# Mutating an antibody Fv against Arabidopsis (6-4) DNA photolyase

The target is the photolyase/cryptochrome alpha/beta domain of (6-4) DNA photolyase from Arabidopsis thaliana, an enzyme that uses light to repair ultraviolet damage in DNA. The site spans strands bearing aromatic and aliphatic side chains, bordered by loops and helices that carry several charged residues.

Target sequence: SGSLIWFRKGLRVHDNPALEYASKGSEFMYPVFVIDPHYMESDPSAFSPGSSRAGVNRIRFLLESLKDLDSSLKKLGSRLLVFKGEPGEVLVRCLQEWKVKRLCFEYDTDPYYQALDVKVKDYASSTGVEVFSPVSHTL

Starting antibody Fv: VH: EVQLVESGAEVKKPGSSVKVSCKASGYTFTSYFMHWVRQAPGQGLEWMGGIIPVDGDTYYAQKFQGRVTITADESTSTAYMELSSLRSEDTAVYYCARTRPGLRFPFDVWGQGTTVTVSS VL: QSALTQPASVSGSLGQSVTISCTGTSSDDFIIQYFSWYQQHPGKAPNLMIYEDDRSSGVSNRFSGSKSGNTASLTISGLQAEDEADYYCSSGESPFRFVFGGGTKLTVL

A model of the two together, with the target as the first chain:
Amino acid sequence: SGSLIWFRKGLRVHDNPALEYASKGSEFMYPVFVIDPHYMESDPSAFSPGSSRAGVNRIRFLLESLKDLDSSLKKLGSRLLVFKGEPGEVLVRCLQEWKVKRLCFEYDTDPYYQALDVKVKDYASSTGVEVFSPVSHTL
Amino acid sequence: EVQLVESGAEVKKPGSSVKVSCKASGYTFTSYFMHWVRQAPGQGLEWMGGIIPVDGDTYYAQKFQGRVTITADESTSTAYMELSSLRSEDTAVYYCARTRPGLRFPFDVWGQGTTVTVSS
Amino acid sequence: QSALTQPASVSGSLGQSVTISCTGTSSDDFIIQYFSWYQQHPGKAPNLMIYEDDRSSGVSNRFSGSKSGNTASLTISGLQAEDEADYYCSSGESPFRFVFGGGTKLTVL
């Protein structure tokens, strides 16, 4: 009886409807972020434009942001799991292995995330996992 | 006082099964995860698997997949580990240990251990 | 599968400091690992000492944990006779799956 909360861009614990829904009606919550090396390297505008040197700074900034998020989650009695890999495959594996009942993530218009959302929603539908993907008004 | 109390020592023949119990007290049983860890004589600790008692979901080490079954009874606050097709190398002390619910929390409370001896 | 490597034994004199290392083969799936340390005296169950750099309740501040890269370290300062024991590190292969190191026997001289 747990909820998986998939963090993508809203790396915060406050004003986060997906996180609030994951915590309601679930006894356990599993916070997850997935670093996709191909997405980080192939989209220079995702965090900053530029060269391979700018790419290194984007990765360092992301890791620092994830550490801050983990610190915030620790204060709430939880921890952040950070994976490296293709997010659709990672999320499906988490849903299989963790046997959670609910998947929560903020809706995102980015075509990259929309394609991933289709994959994870298809799996969730086939296995009876509830999906809650609200639009955040405070981003 | 938080306690995990295990069932008594067992002597078993090869090919048989053993079922060890672990009774929890001093905390809300369904608010924690329960695990089984074994230790052969003179050897290190080996994680076997765990269970989320509130819904019965289980996770097993690959080495034990197919031979171990972990269960929990909420009404008695008791977890069980059953190991089948016993061999002499299954001779070990079997510990139950709990973790907080969630991601990679440590084993904060341990049972006293149950000695299982497998001999012909 | 992940593995955790510890030295088989370490020794130190009373009052000195020792450090026990625990090096993991990182999983391609994980970037952040959470290490824990257990003390086991002969004939007794293991006892949680350290989770990352947090000491378990009642554990002396002579025990401290640290991590650098994929290596965790347990440092024991002001060695006492009762510190002689086996020490195990543990980490997760995934959120619900765990692995232990092979253990380190600490001898206090």

Binder residues take the prefix H: for the heavy chain or L: for the light chain, and target residues have no prefix. Numbering is sequential along each chain. All structures and outcomes here are computed predictions, and none has been measured.

## Trial 1: L:p.Phe30Trp

L:p.Phe30Trp is expected to reduce affinity, so the starting design remains the running best. Either ring at this CDR-L1 position rests against Phe83, and the larger indole finds no new partner. Elsewhere, H:Asp57 gains a salt bridge to Lys99, but H:Tyr59 loses its hydrogen bond to the Trp98 backbone and L:Phe96 leaves Tyr30. The added bulk may disturb the wider fit for no local return.

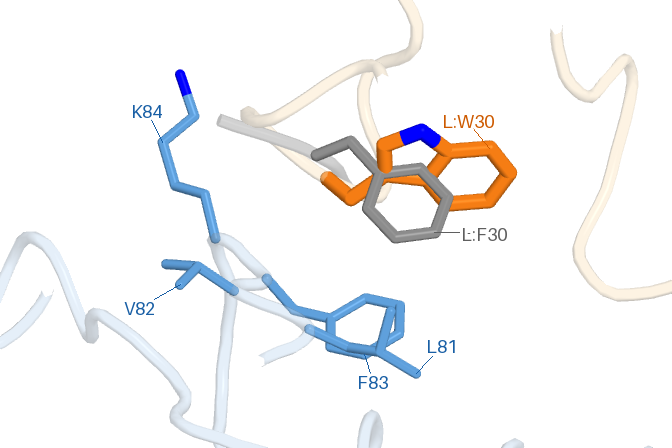
L:p.Phe30Trp, with the old side chain in gray, the new one in orange and target residues Leu81 to Lys84 in blue. Throughout, dashed lines are the polar contacts of just the one model drawn; some don't hold up in repeat predictions, and the text doesn't count them.

## Trial 2: H:p.Asp57Asn

H:p.Asp57Asn, in CDR-H2, is expected to enhance affinity and is carried forward. Both side chains lie against Lys99, while the H:Tyr59 hydrogen bond to Trp98 disappears, so the contacts do not explain the gain. One possibility is that a neutral amide is cheaper to withdraw from water than a carboxylate that had formed no salt bridge in the starting design.

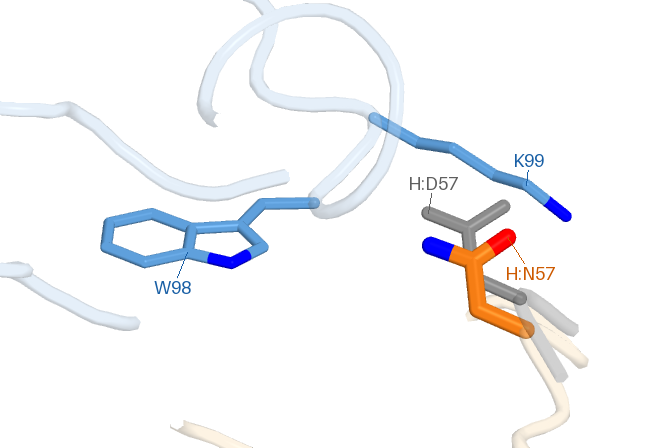
H:p.Asp57Asn beside target residues Trp98 and Lys99.

## Trial 3: L:p.Phe30Trp

On the new running best, L:p.Phe30Trp is expected to leave affinity about the same and is not kept. Tryptophan contacts Leu81 and Phe83, just as phenylalanine does in this background. H:Tyr59 recovers its bond to Trp98, while H:Asn57 parts from Lys99. Again, the larger ring appears to add nothing locally.

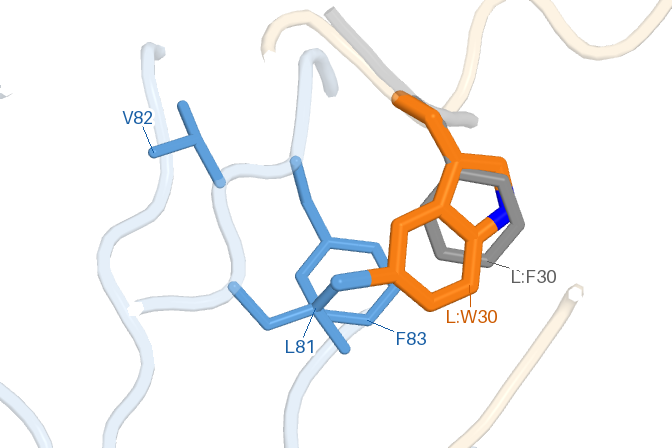
L:p.Phe30Trp with target residues Leu81, Val82 and Phe83.

## Trial 4: H:p.Gly102Ser/L:p.Phe30Trp

Little change in affinity is expected from H:p.Gly102Ser/L:p.Phe30Trp, and the running best stands. In CDR-H3, the glycine only grazed Tyr30, and the serine only grazes Leu81. L:Trp30 keeps Phe83, trades Leu81 for Val90 and Arg93, and forms a main-chain hydrogen bond with Lys84. However, L:Asp29 loses its salt bridge to Arg93 and L:Ile31 its main-chain bond to Val82, so gains and losses in CDR-L1 may cancel.

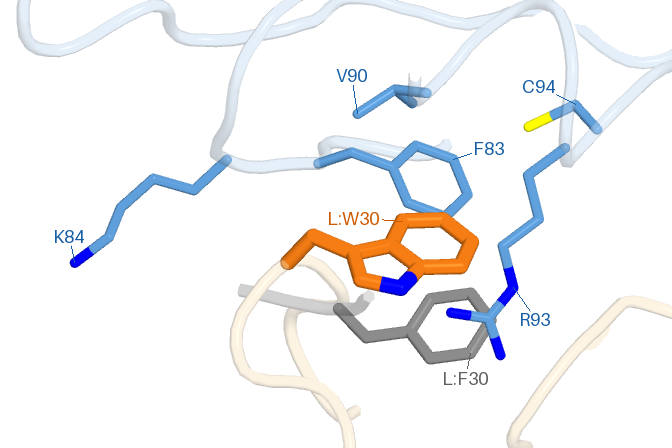
L:p.Phe30Trp near target residues Phe83, Lys84, Val90 and Arg93, with the old binder laid onto the new pose.

## Trial 5: L:p.Pro95Ile

L:p.Pro95Ile is expected to reduce affinity greatly and is discarded. The CDR-L3 proline sits against Leu81 and Trp98. Isoleucine retains Trp98 but meets Phe83 and Glu97 in place of Leu81. Nearby packing also suffers, as L:Phe30 leaves Leu81, L:Ile31 leaves Phe83 and L:Phe96 leaves Tyr30. Proline's ring restricts the backbone, and it probably maintains a loop shape that hydrophobicity alone cannot supply.

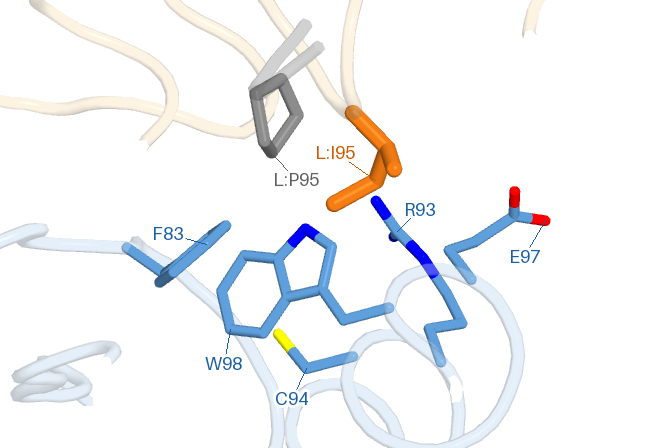
L:p.Pro95Ile near target residues Phe83, Glu97 and Trp98, with the old binder superposed on the new pose.

## Trial 6: H:p.Val54His/H:p.Phe105Gln

With H:p.Val54His/H:p.Phe105Gln, expected affinity is essentially unchanged, and neither mutation is retained. In CDR-H2, histidine preserves valine's contact with Phe28, reaches Glu27 and hydrogen-bonds to Ser1. In CDR-H3, glutamine gives up phenylalanine's packing against Ser78 and Arg79 and merely brushes the arginine. A gain in one loop may offset a loss in the other, but the pair does not separate their effects.

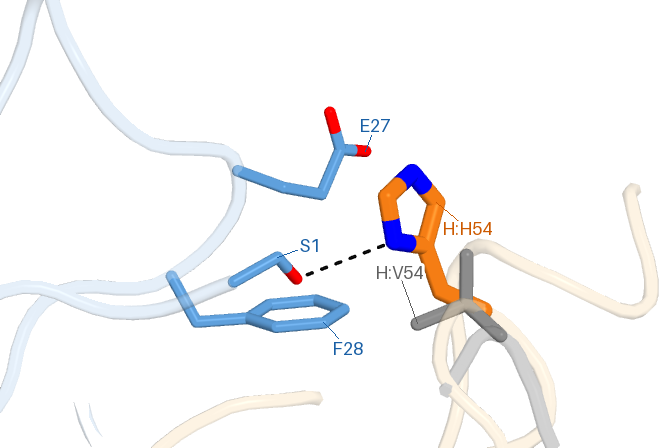
H:p.Val54His with target residues Ser1, Glu27 and Phe28.

## Trial 7: H:p.Tyr59Met/H:p.Arg100Ser

H:p.Tyr59Met/H:p.Arg100Ser is expected to enhance affinity slightly, and both mutations enter the running best. In CDR-H2, methionine settles against Glu97, where tyrosine had only marginal contact with Glu97 and Trp98. In CDR-H3, arginine skimmed Gly77, and serine has no consistent partner. L:Pro95 also picks up Tyr30. Removing a little-used positive charge near Lys74 and Arg79 could help, although this trial alone cannot credit either mutation.

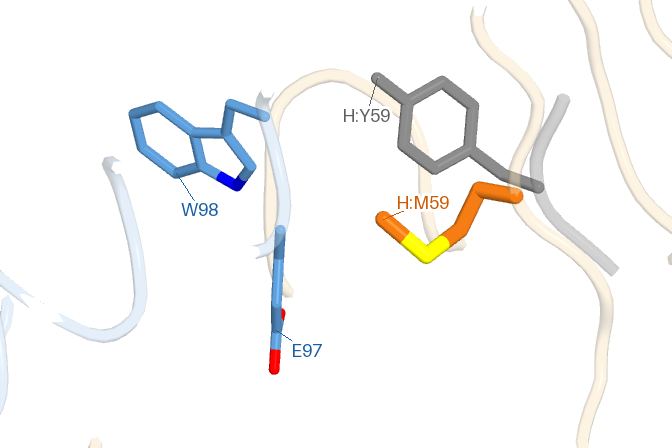
H:p.Tyr59Met beside target residues Glu97 and Trp98.

## Trial 8: H:p.Ile52Tyr

A large reduction in affinity is expected from H:p.Ile52Tyr, so isoleucine stays. This CDR-H2 residue packs against Phe28, whereas tyrosine makes only glancing contact with Ser1, Glu27 and Phe28. The binder shifts on the target, H:Phe33 and H:Val54 both lose Phe28, and H:Asp55 loses its bond to the Ser1 backbone. The long, rigid ring probably cannot fit the cluster around Phe28 and displaces its neighbours.

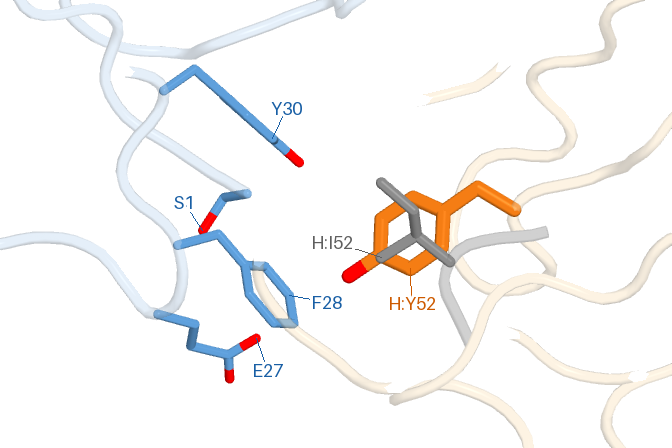
H:p.Ile52Tyr with target residues Ser1, Glu27, Phe28 and Tyr30.

## Trial 9: L:p.Tyr34Trp

L:p.Tyr34Trp, in CDR-L1, is expected to reduce affinity and is dropped. Tyrosine lies along Arg79 and hydrogen-bonds to the Leu80 backbone. Tryptophan touches Arg79 and Leu81 but lacks that bond, and the salt bridge from L:Asp54 to Lys74 also goes. H:Arg104 gains contact with Gly77 and Ser78, apparently without compensating. The position seems to need tyrosine's hydroxyl more than extra aromatic surface.

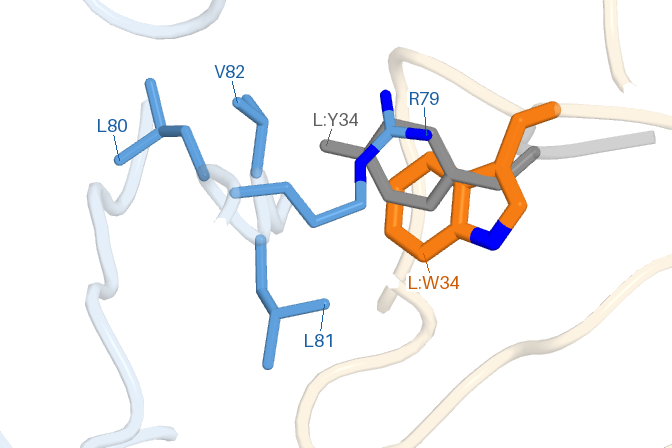
L:p.Tyr34Trp alongside target residues Arg79 to Val82.

## Trial 10: H:p.Met59Tyr

The reversion H:p.Met59Tyr is expected to enhance affinity slightly and is adopted. Methionine leaned on Glu97, while the restored tyrosine hydrogen-bonds to the Trp98 backbone and rests against Lys99. A ring with a polar tip plausibly suits this mix of accessible backbone and long side chains. The running best now differs from the trial 2 design only by H:p.Arg100Ser, which points to that mutation as the useful part of trial 7.

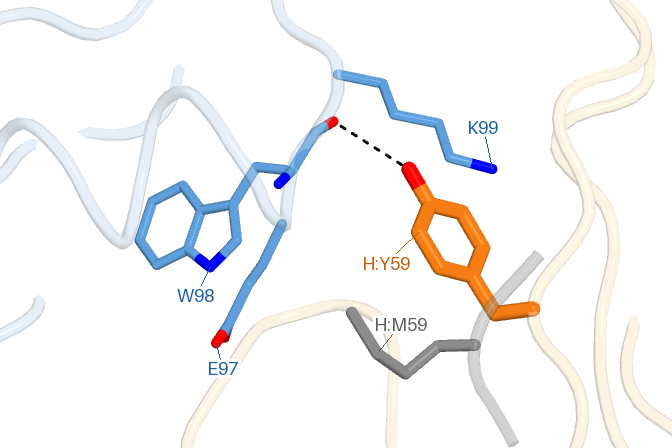
H:p.Met59Tyr with target residues Glu97, Trp98 and Lys99.

## Trial 11: H:p.Leu103Gly

Affinity is expected to hold roughly steady with H:p.Leu103Gly, which is not carried forward. Leucine's packing against Arg79 and Leu81 dwindles to a faint contact with Arg79, and L:Tyr51 loses its bond to that residue. In exchange, H:Gly102 bonds to the Arg79 backbone and H:Arg104 to the Lys74 backbone. A more flexible CDR-H3 may recover through hydrogen bonds what it loses in hydrophobic contact.

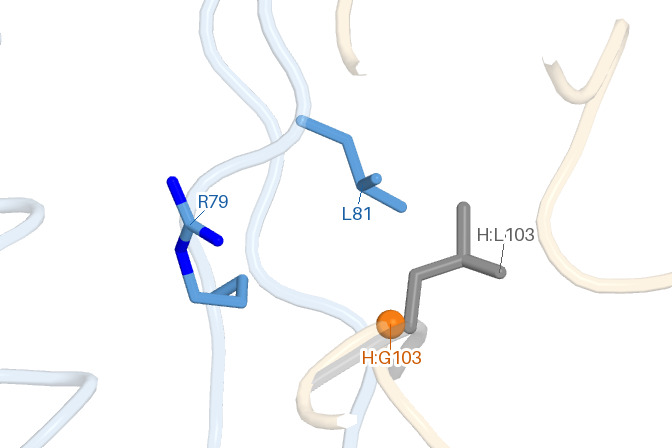
H:p.Leu103Gly near target residues Arg79 and Leu81.

## Trial 12: H:p.Asp55Ser/L:p.Ile31Tyr

Together, H:p.Asp55Ser/L:p.Ile31Tyr are expected to reduce affinity slightly, leaving the running best in place. In CDR-H2, serine loses aspartate's hydrogen bond to the Ser1 backbone. In CDR-L1, isoleucine scarcely reached Lys84, while tyrosine contacts Ile35, Leu63 and Val82 through Lys84 and makes a main-chain bond with Val82. Meanwhile, H:Asn57 leaves Lys99, and H:Arg104 trades packing on Lys74 and Gly77 for a bond to the Lys74 backbone. Broader local contact does not guarantee a better design, though neither mutation can be blamed individually.

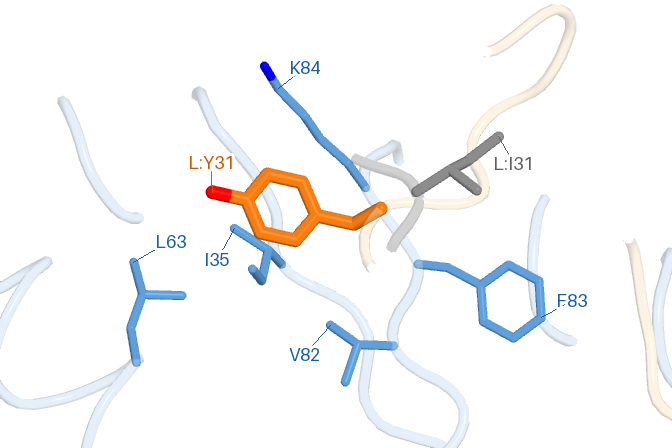
L:p.Ile31Tyr among target residues Ile35, Leu63 and Val82 to Lys84, with the old binder laid onto the new pose.

## Trial 13: H:p.Thr30Leu

H:p.Thr30Leu is expected to have no appreciable effect on affinity, and threonine is retained. Either side chain at this CDR-H1 position is almost out of reach of Phe28. Some contacts rearrange elsewhere, but the added hydrophobic surface probably lies too far out on the rim to be buried.

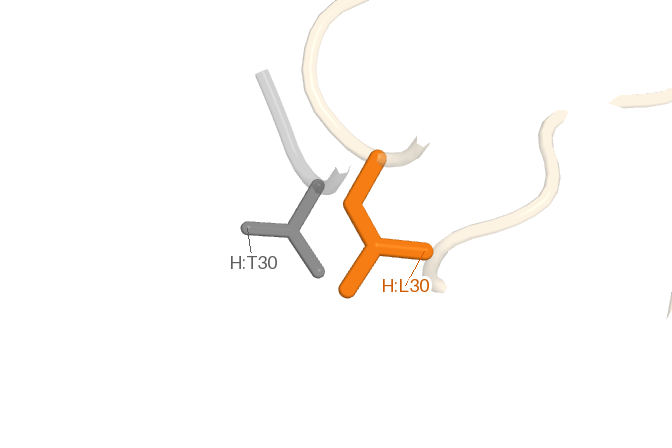
H:p.Thr30Leu, with no target residue close enough to be drawn.

## Trial 14: L:p.Asp29Pro/L:p.Phe96Leu

The pair L:p.Asp29Pro/L:p.Phe96Leu is expected to reduce affinity and is set aside. In CDR-L1, proline, like aspartate, hardly meets Lys84. In CDR-L3, leucine keeps Trp98 but loses phenylalanine's contact with Tyr30. H:Phe33 also leaves Tyr30, and the hydrogen bonds from H:Tyr59 to Trp98 and L:Tyr51 to Arg79 disappear. Uncovering Tyr30 is a plausible cause, but proline's constraint on CDR-L1 could also contribute.

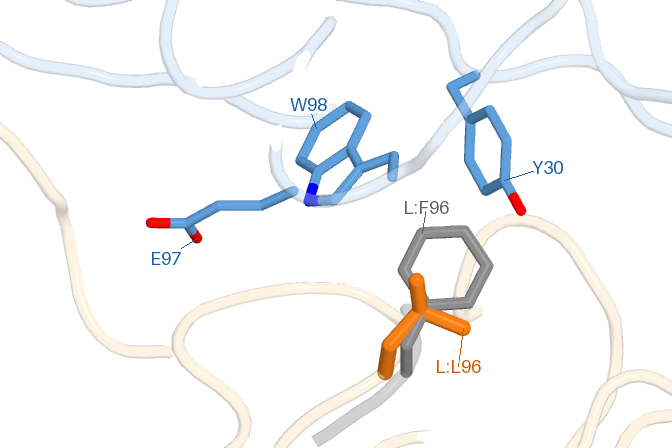
L:p.Phe96Leu with target residues Tyr30, Glu97 and Trp98.

## Trial 15: H:p.Gly102Ser

On its own, H:p.Gly102Ser is expected to enhance affinity slightly, and it joins the running best. Glycine sat loosely near Tyr30, Arg79 and Leu81, whereas serine forms a hydrogen bond to Ser78, the likely source of the gain. That bond was absent in trial 4, where L:Trp30 and H:Arg100 were present, so the benefit seems to depend on the surrounding sequence.

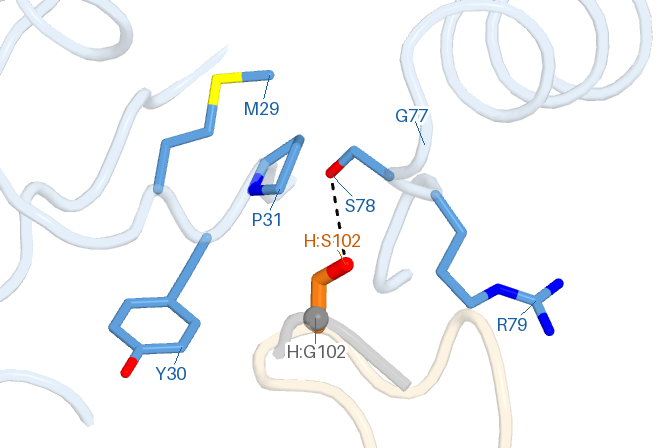
H:p.Gly102Ser near target residues Tyr30, Gly77, Ser78 and Arg79.

## Trial 16: H:p.Ser102Phe

H:p.Ser102Phe is expected to reduce affinity, so serine remains. The ring lies against Gly77 and Ser78 but cannot replace the hydroxyl's hydrogen bond. H:Leu103 gains Tyr30 and Arg79, while H:Val54 and H:Pro101 come away from Phe28. With glycine tolerated and serine slightly preferred, the position appears to suit a small residue that leaves the neighbouring packing intact.

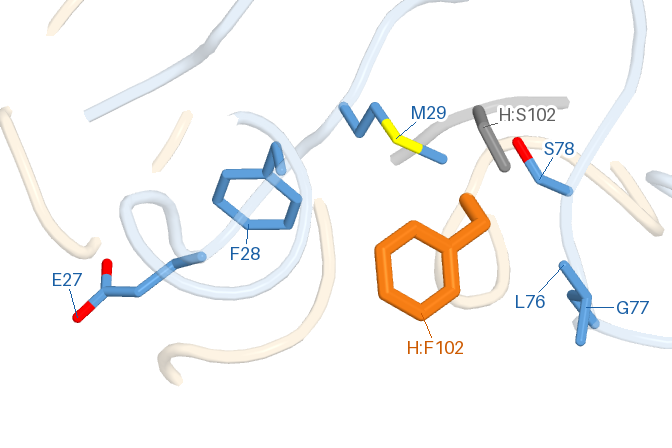
H:p.Ser102Phe near target residues Phe28, Gly77 and Ser78, with the old binder superposed on the new pose.

## The resulting design: H:p.Asp57Asn/H:p.Arg100Ser/H:p.Gly102Ser

The best design overall comes from trial 15. Its three heavy-chain mutations together are expected to enhance affinity greatly over the start, and its interface is predicted with confidence.

Final sequence: VH: EVQLVESGAEVKKPGSSVKVSCKASGYTFTSYFMHWVRQAPGQGLEWMGGIIPVDGNTYYAQKFQGRVTITADESTSTAYMELSSLRSEDTAVYYCARTSPSLRFPFDVWGQGTTVTVSS VL: QSALTQPASVSGSLGQSVTISCTGTSSDDFIIQYFSWYQQHPGKAPNLMIYEDDRSSGVSNRFSGSKSGNTASLTISGLQAEDEADYYCSSGESPFRFVFGGGTKLTVL

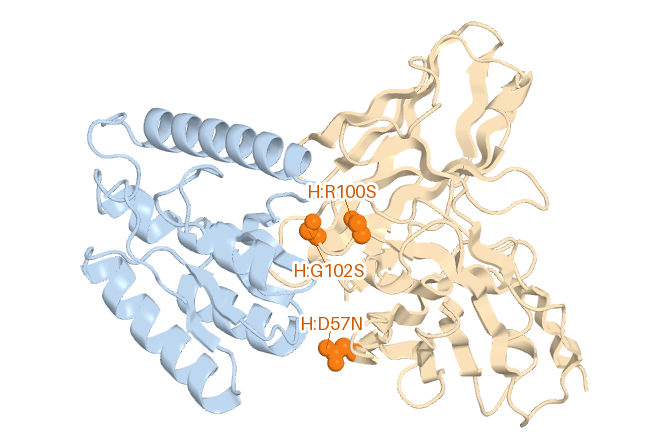
The whole final complex, with the target in pale blue, the binder in pale orange and the side chains that differ from the start as orange spheres.

## What this target wants from a binder

The predictions favor closely fitted hydrophobic packing in two areas. Phe28 is enclosed by H:Phe33, H:Ile52, H:Val54 and H:Pro101, with the compact aliphatic side chain of H:Ile52 strongly preferred to tyrosine. Tyr30, Leu81 and Trp98 are covered by CDR-L3, where the rigid L:Pro95 should be preserved and, on less direct evidence, the aromatic L:Phe96.

Around these areas, the models favor well-placed polar groups: tyrosines at L:34 and H:59 to bond with the target backbone, a neutral amide at H:57, a small uncharged residue at H:100, and a small hydroxyl at H:102 to reach Ser78. L:Tyr51 and L:Asp54 engage Arg79 and Lys74, respectively, though neither is tested by mutation.

The predictions argue against added bulk at H:52, H:102 and L:34, and against replacing L:Pro95 with isoleucine. Tryptophan at L:30 and leucine at H:30 bring no expected gain in affinity. Overall, they favor modest polar adjustments that preserve the existing packing.